Side-chain changes in a minibinder against a Faecalibaculum phosphoribosyltransferase domain-containing protein

This site on a phosphoribosyltransferase domain-containing protein from Faecalibaculum mixes nonpolar side chains with threonine-bearing loop and several acidic residues. A binder has to cover the nonpolar surface while leaving the polar groups either a partner or access to water. The candidate is an 88-residue minibinder that faces the site with its first and fourth helices.

Target sequence: MLLDDDCLCPECRKRVQELKQTYRIEGRFVHVLYVYNEFMEQLFFQYKEDRDIALAPLFLSGQSRLIRRLRGCRIAALASWPEKTLQRGFDPLTEILRAWNLEADRPWHKTRSFKQSENDPGTRKEVGHLIACTPDTTRQRRPGRLLILDDVLTTGATLDALFSLCPDAQAEALVLAAHPLWLETHKKDRQSHPVFFR

Starting binder sequence: SAAARALQAAIRARYIARRVLAAAGFPKTVDDALEVLERSGEFMRIRAEVRRQLRPALGPAGRDDAVVDRKLEETARTVARLILEEHQ

Computed backbone of the complex, before any changes:
């Protein structure tokens, strides 16, 4: 049982580099919580690859204002490959949200254009290069602003694809951590007076 | 997109550069770090890949080798600076 005393040690907490900045990328707001520094890389690796599910509450720990805002948002996220979810035993972003009683819709999925025998490398050149809308099995309208959630922003290609598939021109994105080179590249796109994290 | 592929190559270059600089004891300055990196075959191979990806990312300007090489040097300096800053 996870209790409210399951938190990051003070020394480890010092190595989390909180950013809380908003970027305007091609007319869309992208909110960034943390810098994807070496510590965050190690933390995500331990969580995802060492399958340490107990780390799930850590990523939003101490973010009570953000969590409150997220409860008022319609959160949407890209589904993990089913094969990876089976190998890992959980969906990383789902468990991060679930630790704080949050849920995300999964309106998109990664496509595989063709799949044959494992011994047919010619068909593999089309695997995994597209993202498509998943047929919506729940039609209930939900109040709140649509927020696309992703864990790590590196090149931005995934968010670009999701925004291009999103019919809501007012949708924004939140990423838990962004790579320092992405931040440097988009330094001039940073908003002077971000309000999302307030 | 071409910009995303160039950034992905730069991210790979940063990973390699950090290993090379760590093995050299993290030089004190960006210029010294660049000198260490230029002697690494592993780094120079990924630098060549970054150059290849920068050309289409720069659009028409990417046809000018001087422009591409200037941007490549700027990228390498940024990578080194970020690594040294994080080490401190």
């Amino acid at each position: 049982m996870l209790l409210d005393d399951d938190c990051l040690c003070p020394e480890c907490r010092k190595r989390v580099q909180e950013l809380k900045q908003t970027y305007r990328i091609e007319g869309r707001f992208v909110h960034v919580l943390y810098v994807y520094n070496e510590f965050m890389e190690q933390l995500f690796f331990q969580y995802k690859e060492d399958r340490d599910i107990a780390l799930a509450p850590l990523f939003l720990s101490g973010q009570s204002r953000l969590i409150r805002r997220l409860r008022g948002c319609r959160i949407a996220a890209l589904a993990s490959w089913p094969e990876k979810t089976l190998q890992r035993g959980f969906d990383p972003l789902t468990e991060i949200l679930r630790a704080w009683n949050l849920e995300a819709d999964r309106p998109w999925h990664k496509t595989r254009s063709f799949k044959q025998s494992e011994n047919d490398p010619g068909t593999r050149k089309e695997v995994g290069h597209l993202i498509a809308c998943t047929p919506d099995t729940t039609r209930q309208r939900r109040p709140g602003r649509l927020l696309i959630l992703d864990d790590v922003l590196t090149t931005g290609a995934t968010l670009d694809a999701l925004f291009s598939l999103c019919p809501d021109a007012q949708a924004e994105a939140l990423v838990l951590a962004a790579h320092p080179l992405w931040l440097e590249t988009h330094k001039k796109d940073r908003q002077s007076h971000p309000v999302f994290f307030r | 997109s071409a910009a995303a592929r160039a950034l992905q190559a730069a991210i790979r270059a940063r990973y390699i550069a950090r290993r090379v600089l760590a093995a050299a004891g993290f030089p004190k300055t960006v210029d010294d770090a660049l000198e260490v990196l230029e002697r690494s075959g592993e780094f120079m191979r990924i630098r060549a890949e970054v150059r290849r990806q920068l050309r289409p990312a720069l659009g028409p300007a990417g046809r000018d080798d001087a422009v591409v090489d200037r941007k490549l040097e700027e990228t390498a300096r940024t990578v080194a600076r970020l690594i040294l800053e994080e080490h401190q």

All structures and outcomes here are computed predictions of the interface, and none has been checked by experiment. Each mutant is made from the incumbent, the best design up to that point, and compared with it.

The first mutant, L7→H, is predicted to bind far worse. The leucine, on binder helix 1, rests against target T155, L181 and W182, whereas with histidine the binder cannot be placed reliably. A polar, rigid ring is probably a poor fit for these largely nonpolar surroundings.

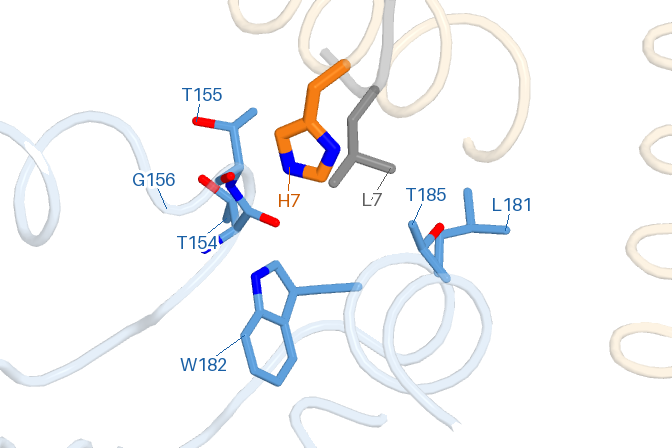
L7→H laid onto the earlier design's pose, with the old side chain gray, the new one orange, and target T154, T155, G156, L181, W182 and T185 blue. Each close-up shows one of several predicted models, with close polar atoms joined by dashes; only those that persist from model to model count as bonds in the text.

With V79→I on helix 4, predicted binding is improved. Both side chains touch target L181, and isoleucine's additional carbon plausibly fills the space beside it more completely. The gain comes even though binder R14 loses its salt bridge to target E41. This mutant becomes the incumbent.

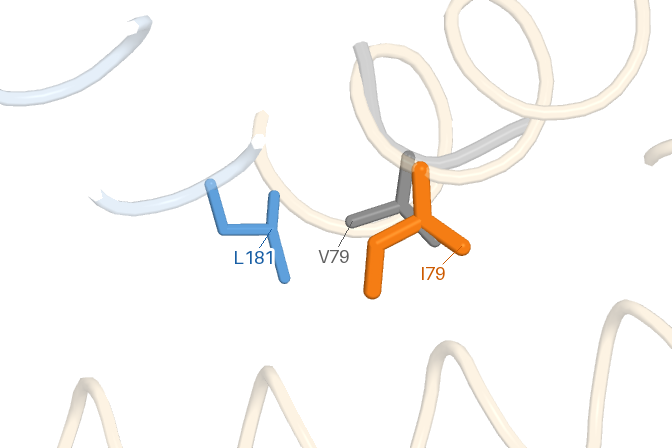
V79→I beside target L181.

I11→V ranks far lower. The isoleucine on helix 1 lies against target T154, H179 and L181, and the valine mutant has no dependable docked position. Valine keeps the branching and the nonpolar character but is a carbon smaller, which suggests that this spot needs isoleucine's reach.

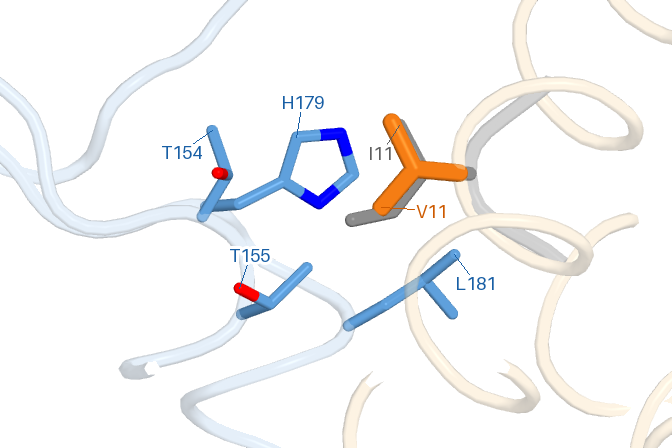
I11→V with target T154, T155, H179 and L181.

L82→I leaves predicted binding essentially unchanged. Either isomer on helix 4 covers target P180 and L181, so the position of the branch seems to matter little. Elsewhere, binder R14 regains its salt bridge to target E41 and binder Y15 forms a hydrogen bond to target H179, without net benefit. The incumbent keeps leucine.

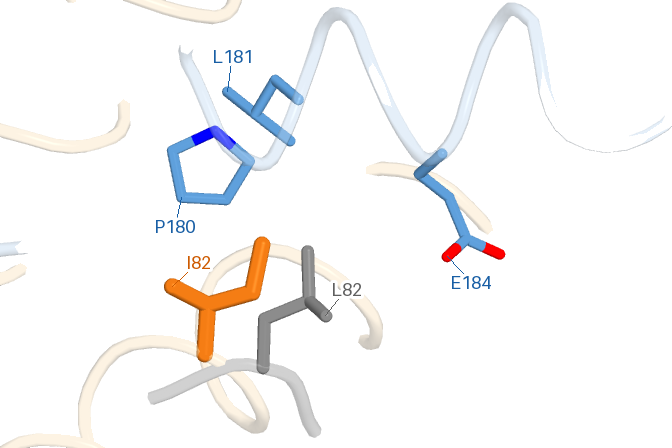
L82→I near target P180, L181 and E184.

A4→Q is predicted to strengthen binding. Alanine, near the start of helix 1, only grazes target T155. Glutamine extends along target T155 and A157 and hydrogen bonds to D160. Its length and amide tip probably suit this polar part of the site, and the change is carried forward.

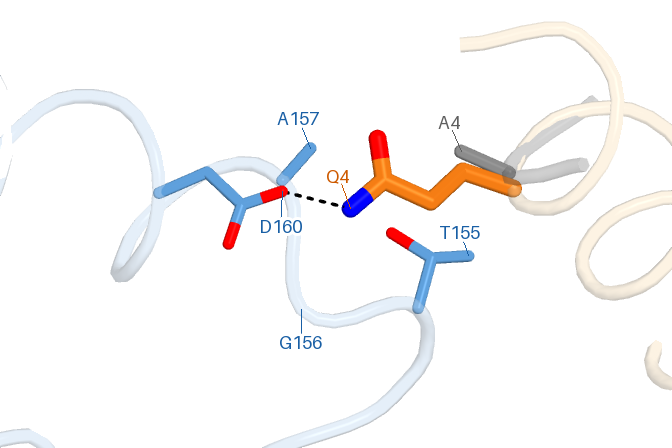
A4→Q with target T155, G156, A157 and D160.

The charge reversal R81→E comes out behind in the prediction. Arginine on helix 4 forms a salt bridge with target E184, while glutamate makes no lasting contact, and binder T78 also loses touch with E184. Repulsion between the two carboxylates is a likely cause. A new hydrogen bond from binder Y15 to target E41 does not compensate.

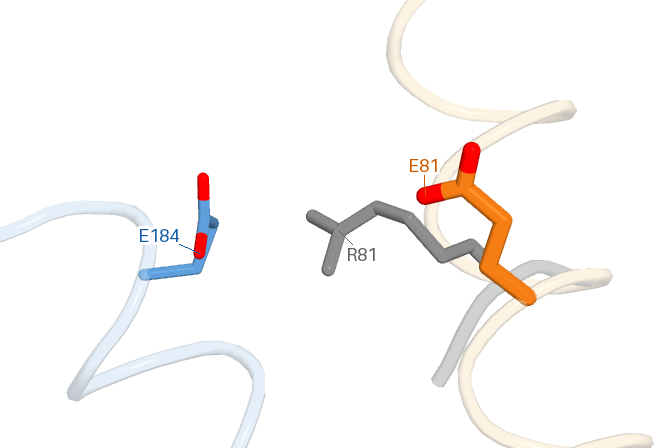
R81→E and target E184.

Predicted binding is sharply reduced by E86→V. The glutamate on helix 4 lies against target N37 and E38 and hydrogen bonds to the backbone of E38, despite their like charges. Valine retains only the contact with E38, and binder Q4 also slips away from target A157. The backbone hydrogen bond appears to be worth more than relief from the nearby negative charge.

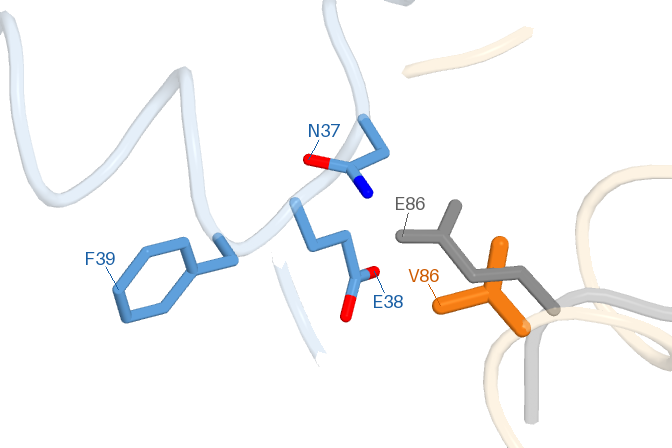
E86→V beside target N37, E38 and F39.

Q4→P is predicted to weaken binding greatly. Proline only brushes target T155 and A157 and cannot make glutamine's hydrogen bond to target D160. Its constrained backbone may also disturb the beginning of helix 1.

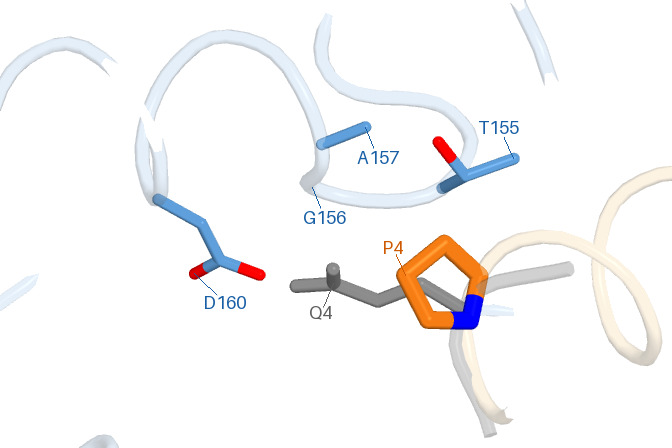
Q4→P near target T155, G156, A157 and D160.

R18→P ranks much lower than the incumbent. The arginine touches target E38 and forms a salt bridge with it, while the proline mutant yields no trustworthy model of the complex. Proline lacks the backbone NH needed within a helix, so distortion of helix 1 may matter more than the lost charge pair, although this mutant cannot separate the two.

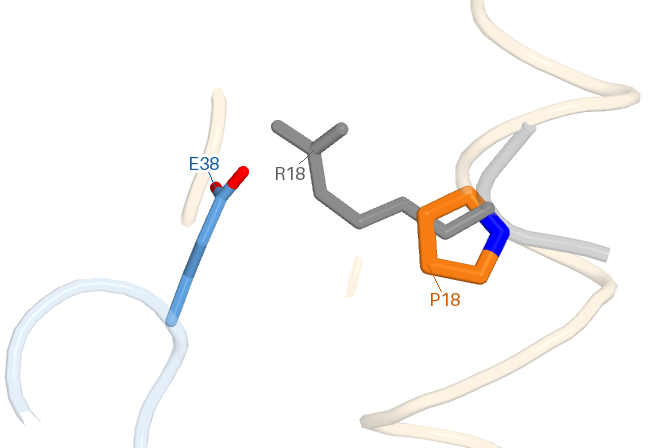
R18→P laid onto the earlier design's pose, with target E38.

The Q8→Y mutant is predicted to bind worse. Glutamine on helix 1 touches target T155, and tyrosine keeps that contact while also reaching target R124. Binder Y15 gains hydrogen bonds to target E41 and H179 as well. These added contacts do not explain the decline, and glutamine stays.

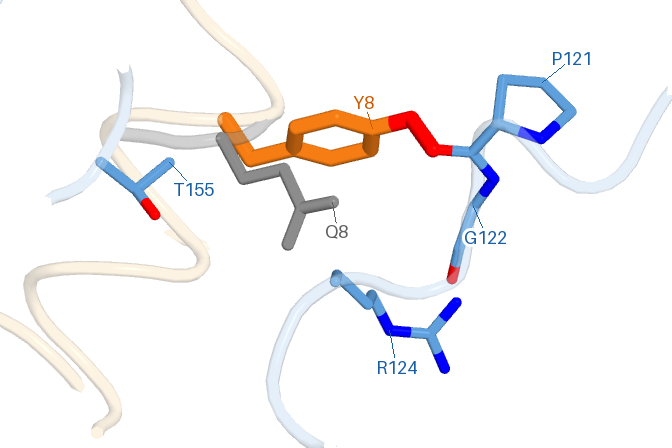
Q8→Y with target P121, G122, R124 and T155.

R14→Y comes out ahead in the prediction. In the incumbent, this helix 1 arginine touches only target L181, whereas tyrosine lies against both H179 and L181. A broad aromatic ring probably covers that surface better than a flexible, charged chain. Its neighbours adjust too, and may contribute: binder Y15 hydrogen bonds to target E41 and H179, and binder R18 trades its salt bridge with target E38 for one with E41. The mutant is the new incumbent.

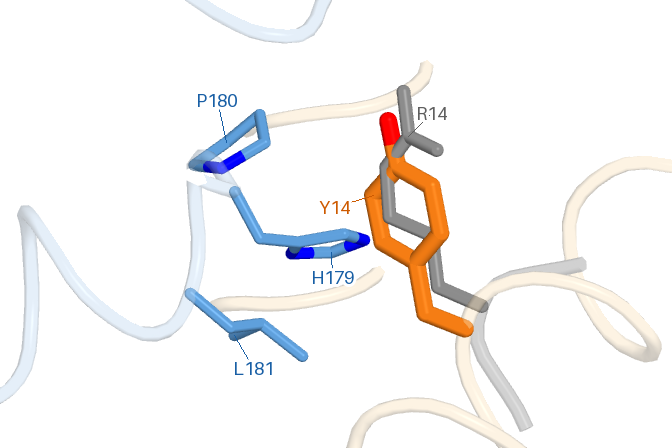
R14→Y beside target H179, P180 and L181.

With Q4→R, predicted binding is about the same. Arginine keeps the contacts with target T155 and A157, adds G156, hydrogen bonds to the backbone of T155 and forms a salt bridge with D160. The cost of ordering and desolvating a long, charged side chain may offset these additions. Glutamine is retained.

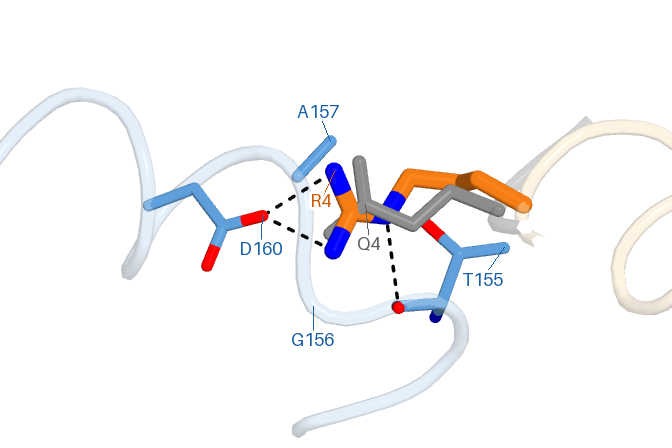
Q4→R with target T155, G156, A157 and D160.

L7→A ranks about level with the incumbent. Alanine still touches target T155 but gives up L181 and W182, and binder Q4 loses its own contact with target T155. Leucine's bulk thus appears dispensable in this design, which suggests that histidine's earlier penalty comes from introducing an unsuitable group more than from removing leucine. The incumbent keeps L7.

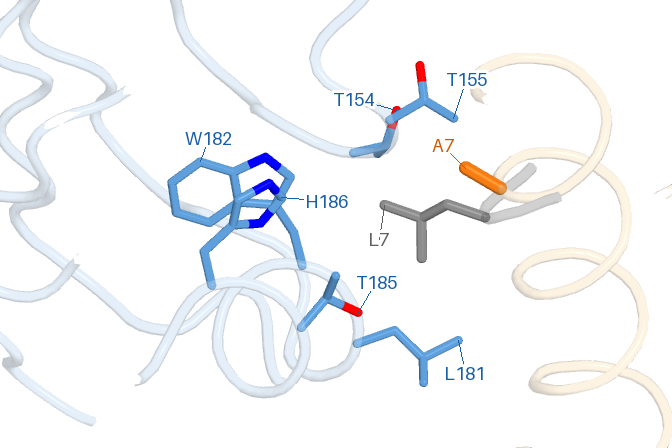
L7→A among target T154, T155, L181, W182, T185 and H186.

H87→Y makes no appreciable difference to predicted binding. From the loop after helix 4, either side chain hydrogen bonds to target E38, and tyrosine also rests against it. The two seem to serve equally as polar partners for this acid, and histidine remains.

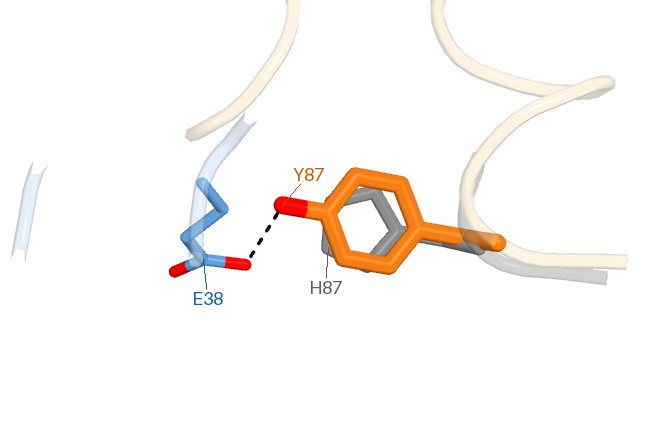
H87→Y next to target E38.

R81→L comes out roughly even in the prediction and is not adopted. The salt bridge to target E184 disappears and leucine finds no stable partner, while binder R5 picks up a contact with target K125. This suggests that glutamate's penalty at position 81 stems from its negative charge more than from the missing bridge.

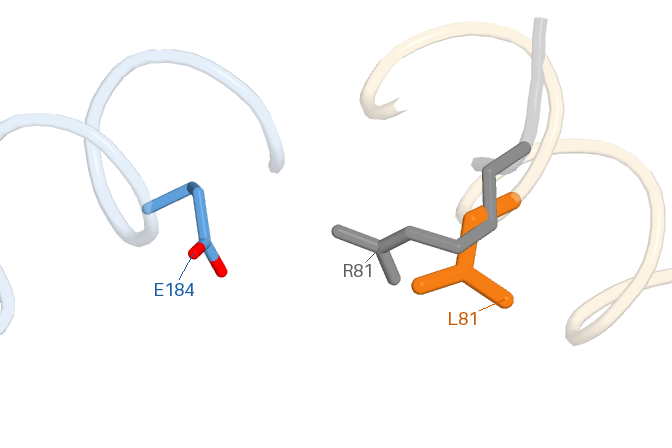
R81→L and target E184.

Predicted binding is effectively unchanged by Y15→L. Tyrosine on helix 1 touches and hydrogen bonds to both target E41 and H179, while leucine scarcely reaches E41. The contacts do not explain this tolerance, though exposed hydrogen bonds often gain little over bonds to water. Tyrosine is kept.

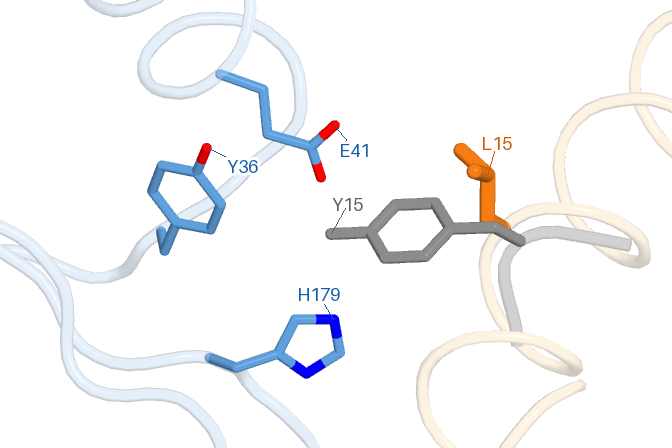
Y15→L with target Y36, E41 and H179.

The R81→A mutant is predicted to bind about as well as the incumbent. Alanine loses the salt bridge to target E184, and no new contact appears elsewhere to make up for it. This strengthens the inference that the bridge contributes little. The incumbent stands, with arginine in place.

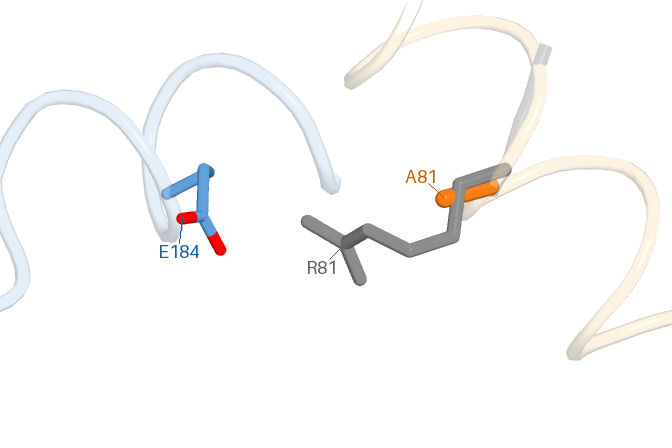
R81→A and target E184.

The best design overall carries A4→Q/R14→Y/V79→I. It ranks far higher than the start, and its interface is predicted with confidence.

Final binder sequence: SAAQRALQAAIRAYYIARRVLAAAGFPKTVDDALEVLERSGEFMRIRAEVRRQLRPALGPAGRDDAVVDRKLEETARTIARLILEEHQ

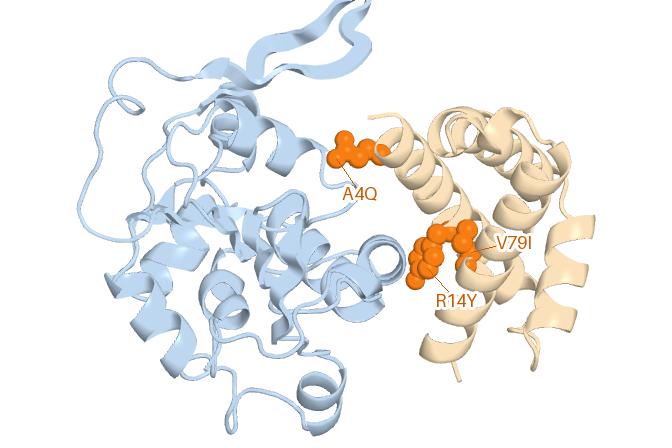
The final complex, with the target pale blue, the binder pale orange and the side chains of A4→Q/R14→Y/V79→I as orange spheres.

The predictions favor a binder that closely surrounds target L181 and its neighbours H179 and P180 with nonpolar and aromatic side chains. On the binder, that means isoleucine over valine at both 11 and 79, tyrosine over arginine at 14, and either leucine or isoleucine at 82. Around this core, they favor a long hydrogen bond donor at binder position 4, glutamine or arginine, to reach target D160, and glutamate at binder position 86 to engage the backbone of target E38.

Other binder positions allow more freedom, at least one change at a time: leucine or alanine at 7, tyrosine or leucine at 15, histidine or tyrosine at 87, and arginine, leucine or alanine at 81. The predictions disfavor histidine at 7, tyrosine at 8, valine at 86, proline at 4 or 18 in helix 1, and a negative charge at 81 facing target E184. An extra salt bridge or hydrogen bond is not by itself a reliable sign of better predicted binding at this site.